# Substitutions in a minibinder against a Streptomyces DUF6919 domain-containing protein

Target: MSPADRVLWASARTFADLGELMARWLEGGIRSRPAYAPGAGPDEETGELIPLLAAVNRAGFLTDNSQPGDDGPGYDGRRWQQRAAVEGFITDHTLLNRVLKKTRRAGLLAVVHHGARRAARNGEPVTWRGDDPHTAFGCYLHRRDVMHAWQGLSHDALAELVNARQVALIEPQPGPSTRLWDTLTDLTGR

Starting binder: MSSRLLKKKTKNLLRRIEYLARKHGIPLDFDIDRLYDIIESGEYDLEKIYEFLEKIYARLREKVR

All structures and outcomes below were predicted by computation, and none was measured.

## Round 1: lysine in place of Pro27, histidine in place of Tyr36

In the starting binder, the first parent, Pro27 grazed the target's Tyr75, and Tyr36 packed against the target's Arg129 and His134. With both substitutions, the modelled complex appeared about as stable, and the parent was retained. Binder His36 left Arg129 but hydrogen-bonded to His134, perhaps an even trade, while Lys27 remained peripheral.

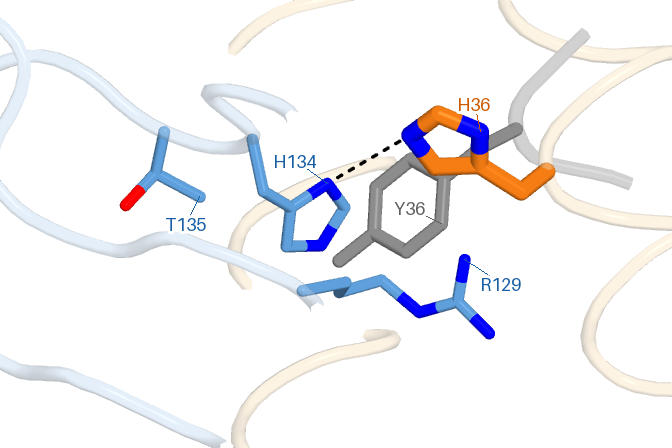
Histidine in place of Tyr36 near target Arg129 and His134, with the old side chain gray, the new orange and target residues blue. Each close-up shows one of several predicted models, with close polar atoms joined by dashes; a bond that most other predictions lack is treated as absent in the text.

## Round 2: threonine in place of Glu18, isoleucine in place of Arg22

Binder Glu18 formed a salt bridge with target Arg129 and packed on Trp80; binder Arg22 paired with target Asp70 and lay against Gly74 and Tyr75. Predicted affinity was severely compromised. No reliable binding mode emerged, possibly because two short, β-branched residues removed both salt bridges and suited the first helix poorly.

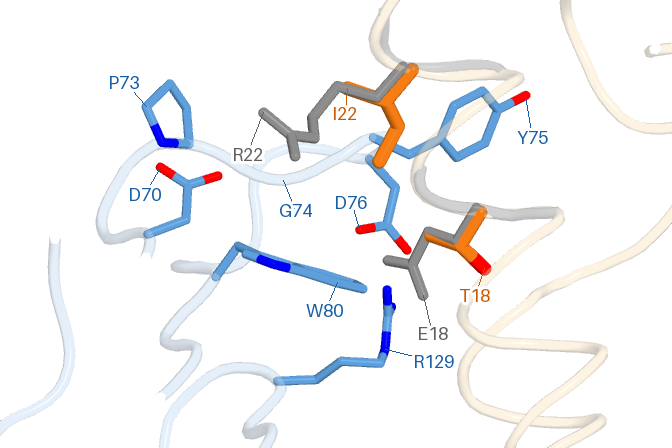
Thr18 and Ile22, overlaid on the parent's pose, near target Asp70, Tyr75 and Arg129.

## Round 3: phenylalanine in place of Asp33, lysine in place of Arg61

Asp33, in the binder's second helix, formed salt bridges with target Arg78 and Arg129; binder Arg61 hydrogen-bonded to the target's Gly41 backbone. According to the prediction, the variant bound worse than the parent. Lys61 kept its bond, whereas Phe33 packed on target Asp76 and Arg78 without pairing charges, the likelier source of the loss.

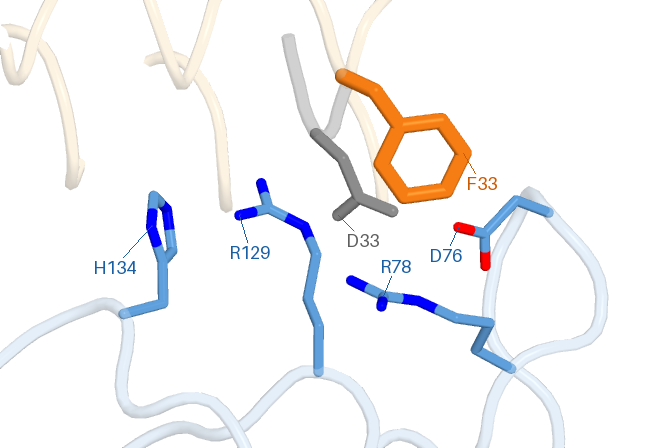
Phenylalanine in place of Asp33 near target Asp76, Arg78 and Arg129.

## Round 4: phenylalanine in place of Arg16, leucine in place of Ile32

Binder Arg16 packed on the target's Tyr36 and paired with its Asp43, while binder Ile32 contacted target Tyr75 and Arg129. These substitutions were a major setback for predicted binding. The variant could not be placed with confidence; losing the charge opposite Asp43 seemed a likelier cause than the conservative leucine.

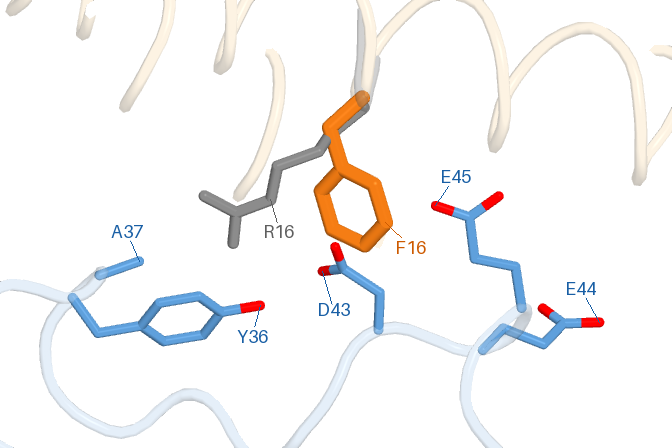
Phe16, overlaid on the parent's pose, near target Tyr36 and Asp43.

## Round 5: glutamine in place of Asn12, isoleucine in place of Leu20, aspartate in place of Leu28

Binder Asn12 and Leu20 brushed target Thr135 and Glu44, respectively. Leu28, in a binder loop, packed on target Tyr75 and bonded to it through the backbone. Affinity was expected to decrease. Asp28 kept both interactions, but binder Arg15 lost its packing on target Thr127 and Thr135, suggesting an indirect disturbance attributable to no single substitution.

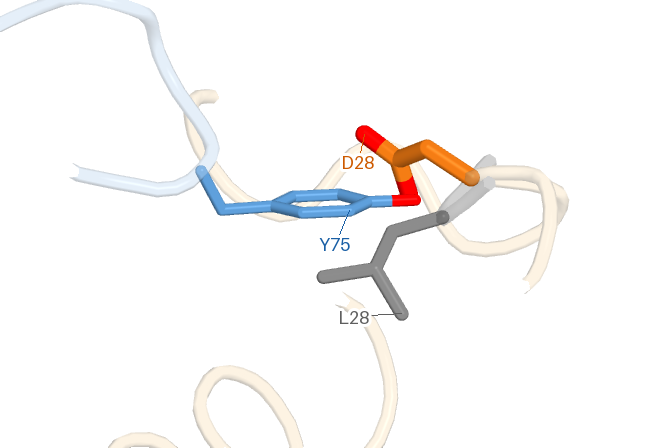
Aspartate in place of Leu28 beside target Tyr75.

## Round 6: serine in place of Asp31, methionine in place of Ala58

Neither binder residue, Asp31 in a loop or Ala58 in the third helix, touched the target consistently. Carrying the substitutions, the modelled complex appeared more stable, and this variant became the parent. Met58 reached target Pro38 and Gly39, and binder Tyr57 also gained Pro38. Nonpolar packing on this target loop plausibly helped, although Ser31, still out of contact, may have contributed.

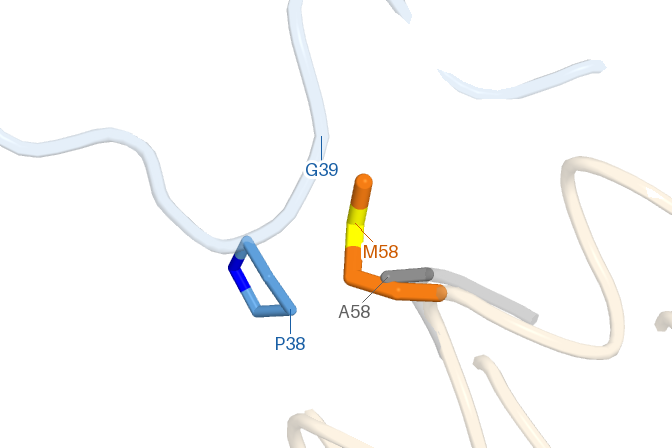
Methionine in place of Ala58 near target Pro38 and Gly39.

## Round 7: glutamate in place of Asn12, aspartate in place of Glu18, histidine in place of Tyr36

Binder Asn12 grazed target Asn65 and Thr135, Glu18 paired with target Arg129, and Tyr36 packed on target Arg129 and His134. Predicted affinity was essentially unaltered, and the parent stood. The shorter Asp18 lost its salt bridge, but new hydrogen bonds may have compensated: Glu12 to target Asn65, Asp18 to the target's Tyr75 backbone, and His36 to target His134.

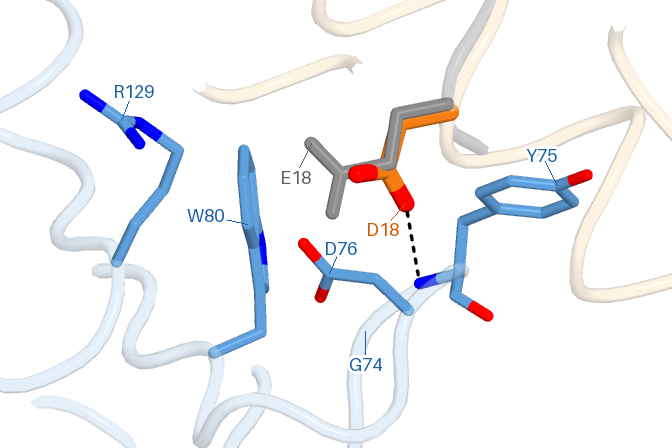
Aspartate in place of Glu18 near target Tyr75 and Arg129.

## Round 8: leucine in place of Arg16, lysine in place of Tyr36, methionine in place of Tyr50

Binder Arg16 paired with target Asp43 and hydrogen-bonded to the target's Tyr36 and its Ala37 and Pro38 backbone. The binder's own Tyr36 rested on target Arg129 and His134, and its Tyr50 bonded to target Ala37. The variant was predicted to bind far worse and had no dependable pose. Leucine could supply none of Arg16's polar interactions, and Lys36 may have repelled Arg129.

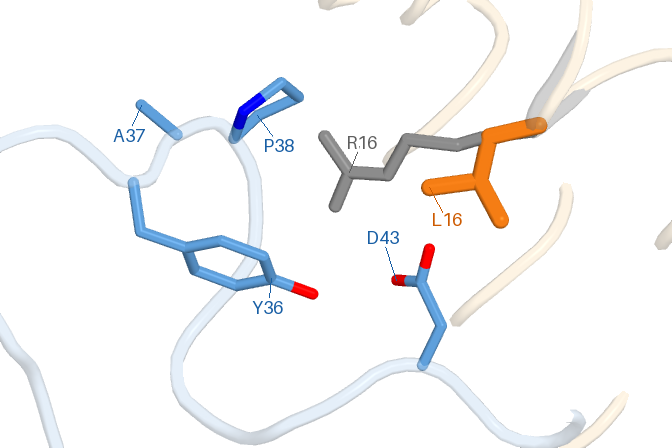
Leu16, overlaid on the parent's pose, near target Tyr36, Ala37, Pro38 and Asp43.

## Round 9: arginine in place of Lys9, isoleucine in place of Leu28

Binder Lys9 lightly touched target Ala35, and binder Leu28 lay against target Tyr75. The substitutions were neutral for predicted binding and were not kept. Ile28 reproduced leucine's contacts, and a new bond from Arg9 to the Ala35 backbone apparently added little.

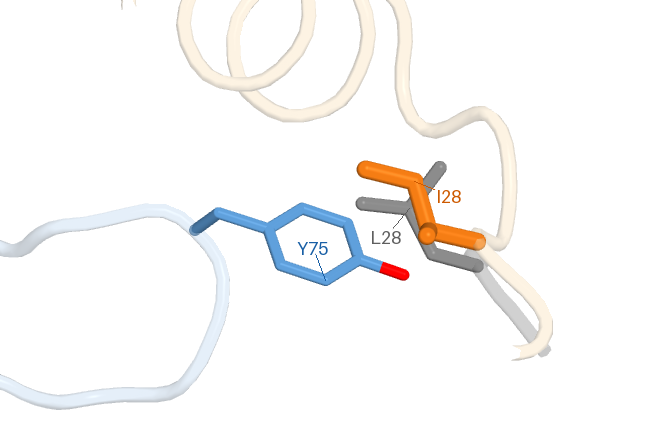
Isoleucine in place of Leu28 beside target Tyr75.

## Round 10: tryptophan in place of Leu28, lysine in place of Tyr50

Binder Leu28 contacted target Tyr75, while Tyr50, in the third helix, hydrogen-bonded to the target's Ala37 backbone. Affinity was expected to fall. Trp28 still held Tyr75, but Lys50 lost contact, and binder Arg16 and Tyr57 lost target Ala37 and Pro38, respectively. A looser grip on that loop may explain the result.

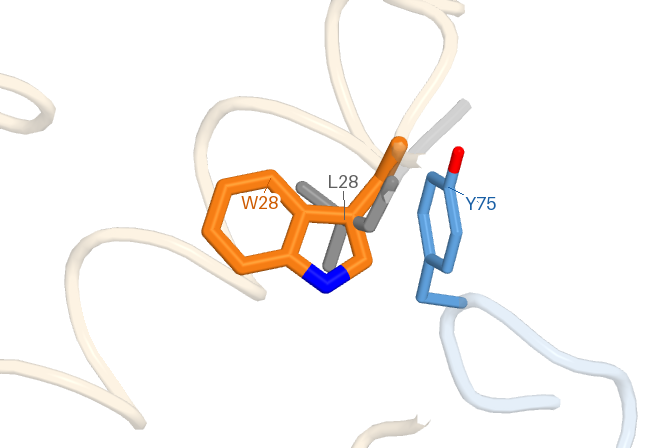
Tryptophan in place of Leu28 beside target Tyr75.

## Round 11: tyrosine in place of Arg22, tryptophan in place of Tyr57

Binder Arg22 paired with target Asp70 and packed on Gly74, Tyr75 and Trp80; binder Tyr57 touched target Pro38 and hydrogen-bonded to Asp43. The modelled complex appeared about as stable as the parent's, so the parent remained. Tyr22 spread across target Gly72 to Tyr75, binder Tyr19 took over bonding to Asp70, and Trp57 packed on Asp43. These contacts probably offset those lost.

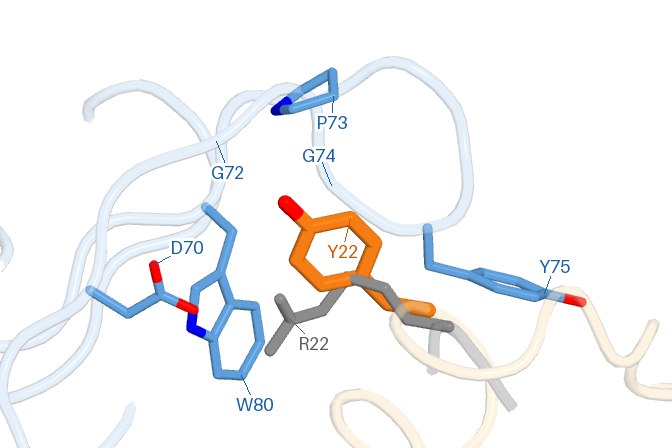
Tyrosine in place of Arg22 near target Asp70, Pro73, Tyr75 and Trp80.

## Round 12: aspartate in place of Arg16, asparagine in place of Arg22

These binder arginines formed salt bridges with target Asp43 and Asp70, respectively. Predicted affinity dropped sharply, and no credible pose was found. Asp16 would face the like charge of Asp43. Since position 22 had tolerated losing its charge, position 16 was the stronger suspect.

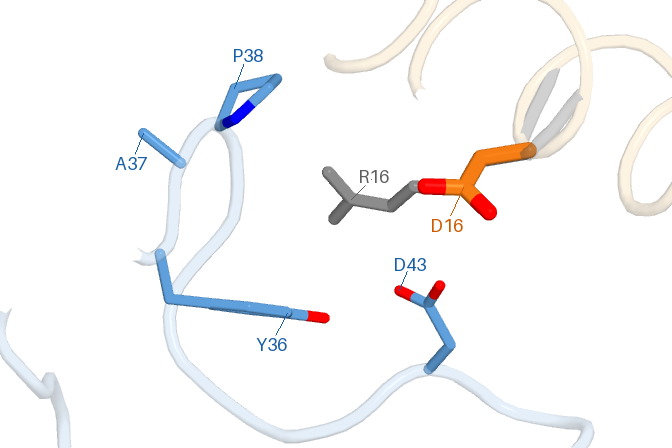
Asp16, overlaid on the parent's pose, near target Tyr36 and Asp43.

## Round 13: glutamate in place of Arg4, aspartate in place of Arg22

Binder Arg4 bonded to the backbone of target Arg121 despite their like charges, and binder Arg22 paired with target Asp70. According to the prediction, the variant bound much like the parent, which was kept. Glu4 lost contact, while Asp22 packed on target Gly74 and Tyr75 and bonded to the latter's backbone. The Asp70 salt bridge thus seemed dispensable.

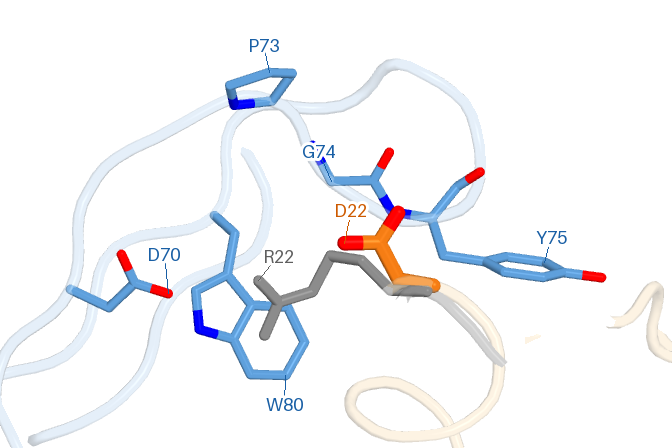
Aspartate in place of Arg22 near target Asp70, Gly74 and Tyr75.

## Round 14: valine in place of Leu28, lysine in place of Arg61

Binder Leu28 packed on target Tyr75; binder Arg61 bonded to the target's Gly41 and Pro42 backbone and paired with Asp43. The substitutions made little difference to predicted binding and were dropped. Val28 preserved leucine's contacts, and Lys61 kept the backbone bonds, which may have mattered more than the lost salt bridge.

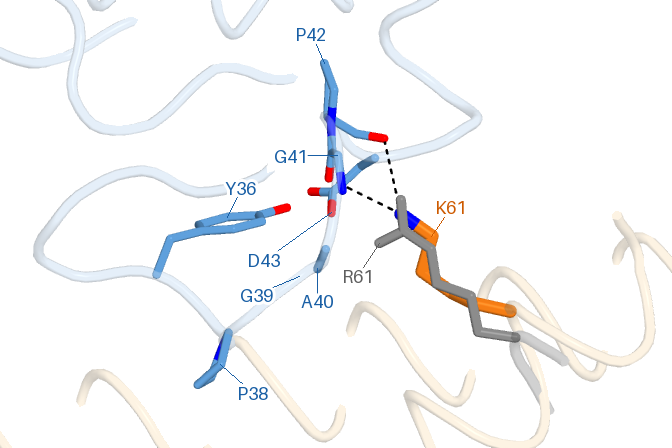
Lysine in place of Arg61 near target Gly41, Pro42 and Asp43.

## Round 15: lysine in place of Arg4, valine in place of Ile26

Binder Arg4 bonded to the target's Arg121 backbone, and binder Ile26 skimmed target Tyr75. Affinity was expected to stay put, and the parent was retained. Lys4 and Val26 made only glancing contacts, consistent with both positions being peripheral.

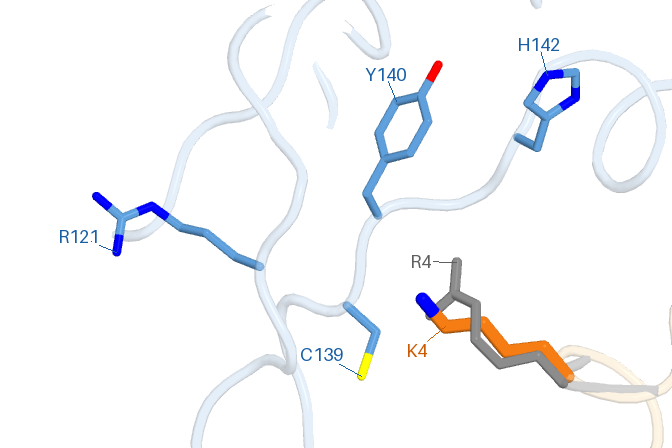
Lysine in place of Arg4 near target Arg121.

## Round 16: tyrosine in place of Leu5, glutamate in place of Asn12, leucine in place of Glu54

Binder Leu5 packed on target Asp145, Asn12 grazed target Asn65 and Thr135, and Glu54 touched target Pro38. The modelled complex appeared more stable, and this variant became the parent. Tyr5 extended to target Leu141 and Ala149, Leu54 covered target Ala37 and Pro38, and Glu12 bonded to Asn65 despite the nearby target Glu87. Broader nonpolar packing was a plausible cause, although no substitution was tested alone.

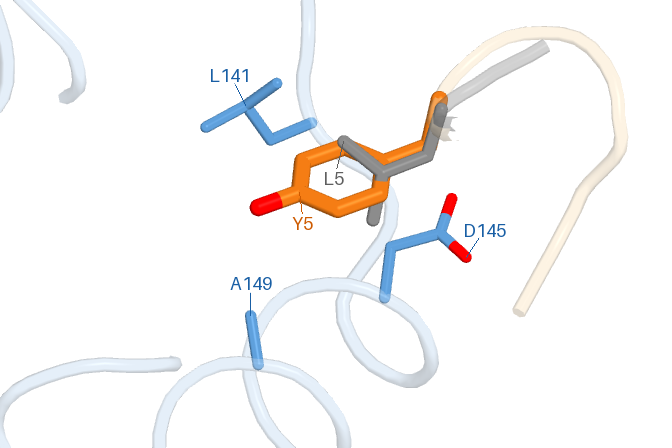
Tyrosine in place of Leu5 near target Leu141, Asp145 and Ala149.

## Round 17: asparagine in place of His24 and of Tyr57

Binder His24 hydrogen-bonded to target Glu44, and binder Tyr57 packed on target Ala37 and bonded to Asp43. Predicted affinity was compromised. Asn24 only brushed Glu44 and Asn57 lost contact, suggesting that asparagine was too short to reach these partners.

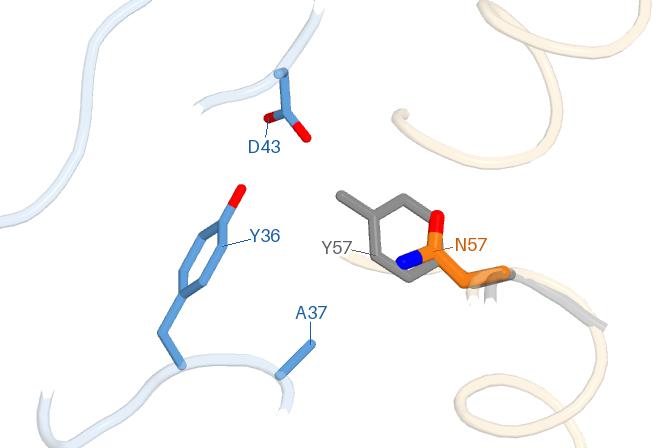
Asparagine in place of Tyr57 near target Ala37 and Asp43.

## The final design

The best design by prediction came from round 16 and carried Tyr5, Glu12, Ser31, Leu54 and Met58, the last now resting on target Ala40.

Final binder: MSSRYLKKKTKELLRRIEYLARKHGIPLDFSIDRLYDIIESGEYDLEKIYEFLLKIYMRLREKVR

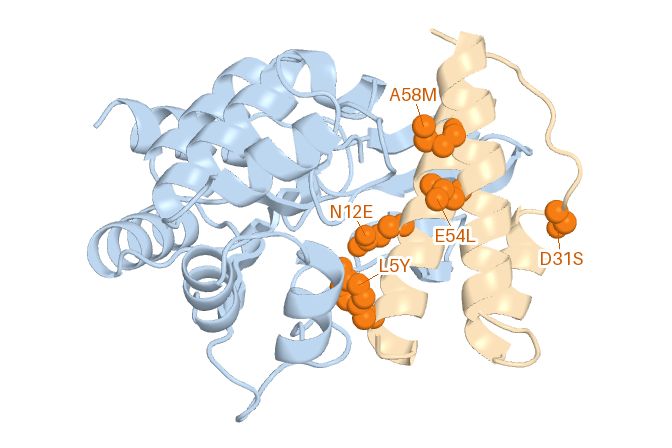
The final complex, with the target pale blue, the binder pale orange and substituted side chains as orange spheres.

## What the predictions favored for this target

The predictions favored arginine at binder position 16, facing target Asp43. Every variant replacing it lost a credible pose, though each carried other substitutions. Binder Arg15 and Lys8, paired with target Glu45 and Glu87, were never varied. An acidic residue at 33 suited target Arg78 and Arg129, and His24 reached target Glu44.

The variants with better predicted binding added nonpolar packing: leucine at 54 and methionine at 58 against the target's Ala37 to Ala40 loop, and tyrosine at 5 against target Leu141 and Ala149. That region also appeared to prefer tyrosine at binder position 50 and an aromatic residue at 57.

Binder position 28 accepted aliphatic side chains against target Tyr75, whereas variants with aspartate or tryptophan there fared worse. Positions 4 and 22 tolerated even charge reversal. The predictions argued against replacing Arg16, removing the charge at 33, putting short side chains at both 24 and 57, and combining β-branched residues at 18 and 22.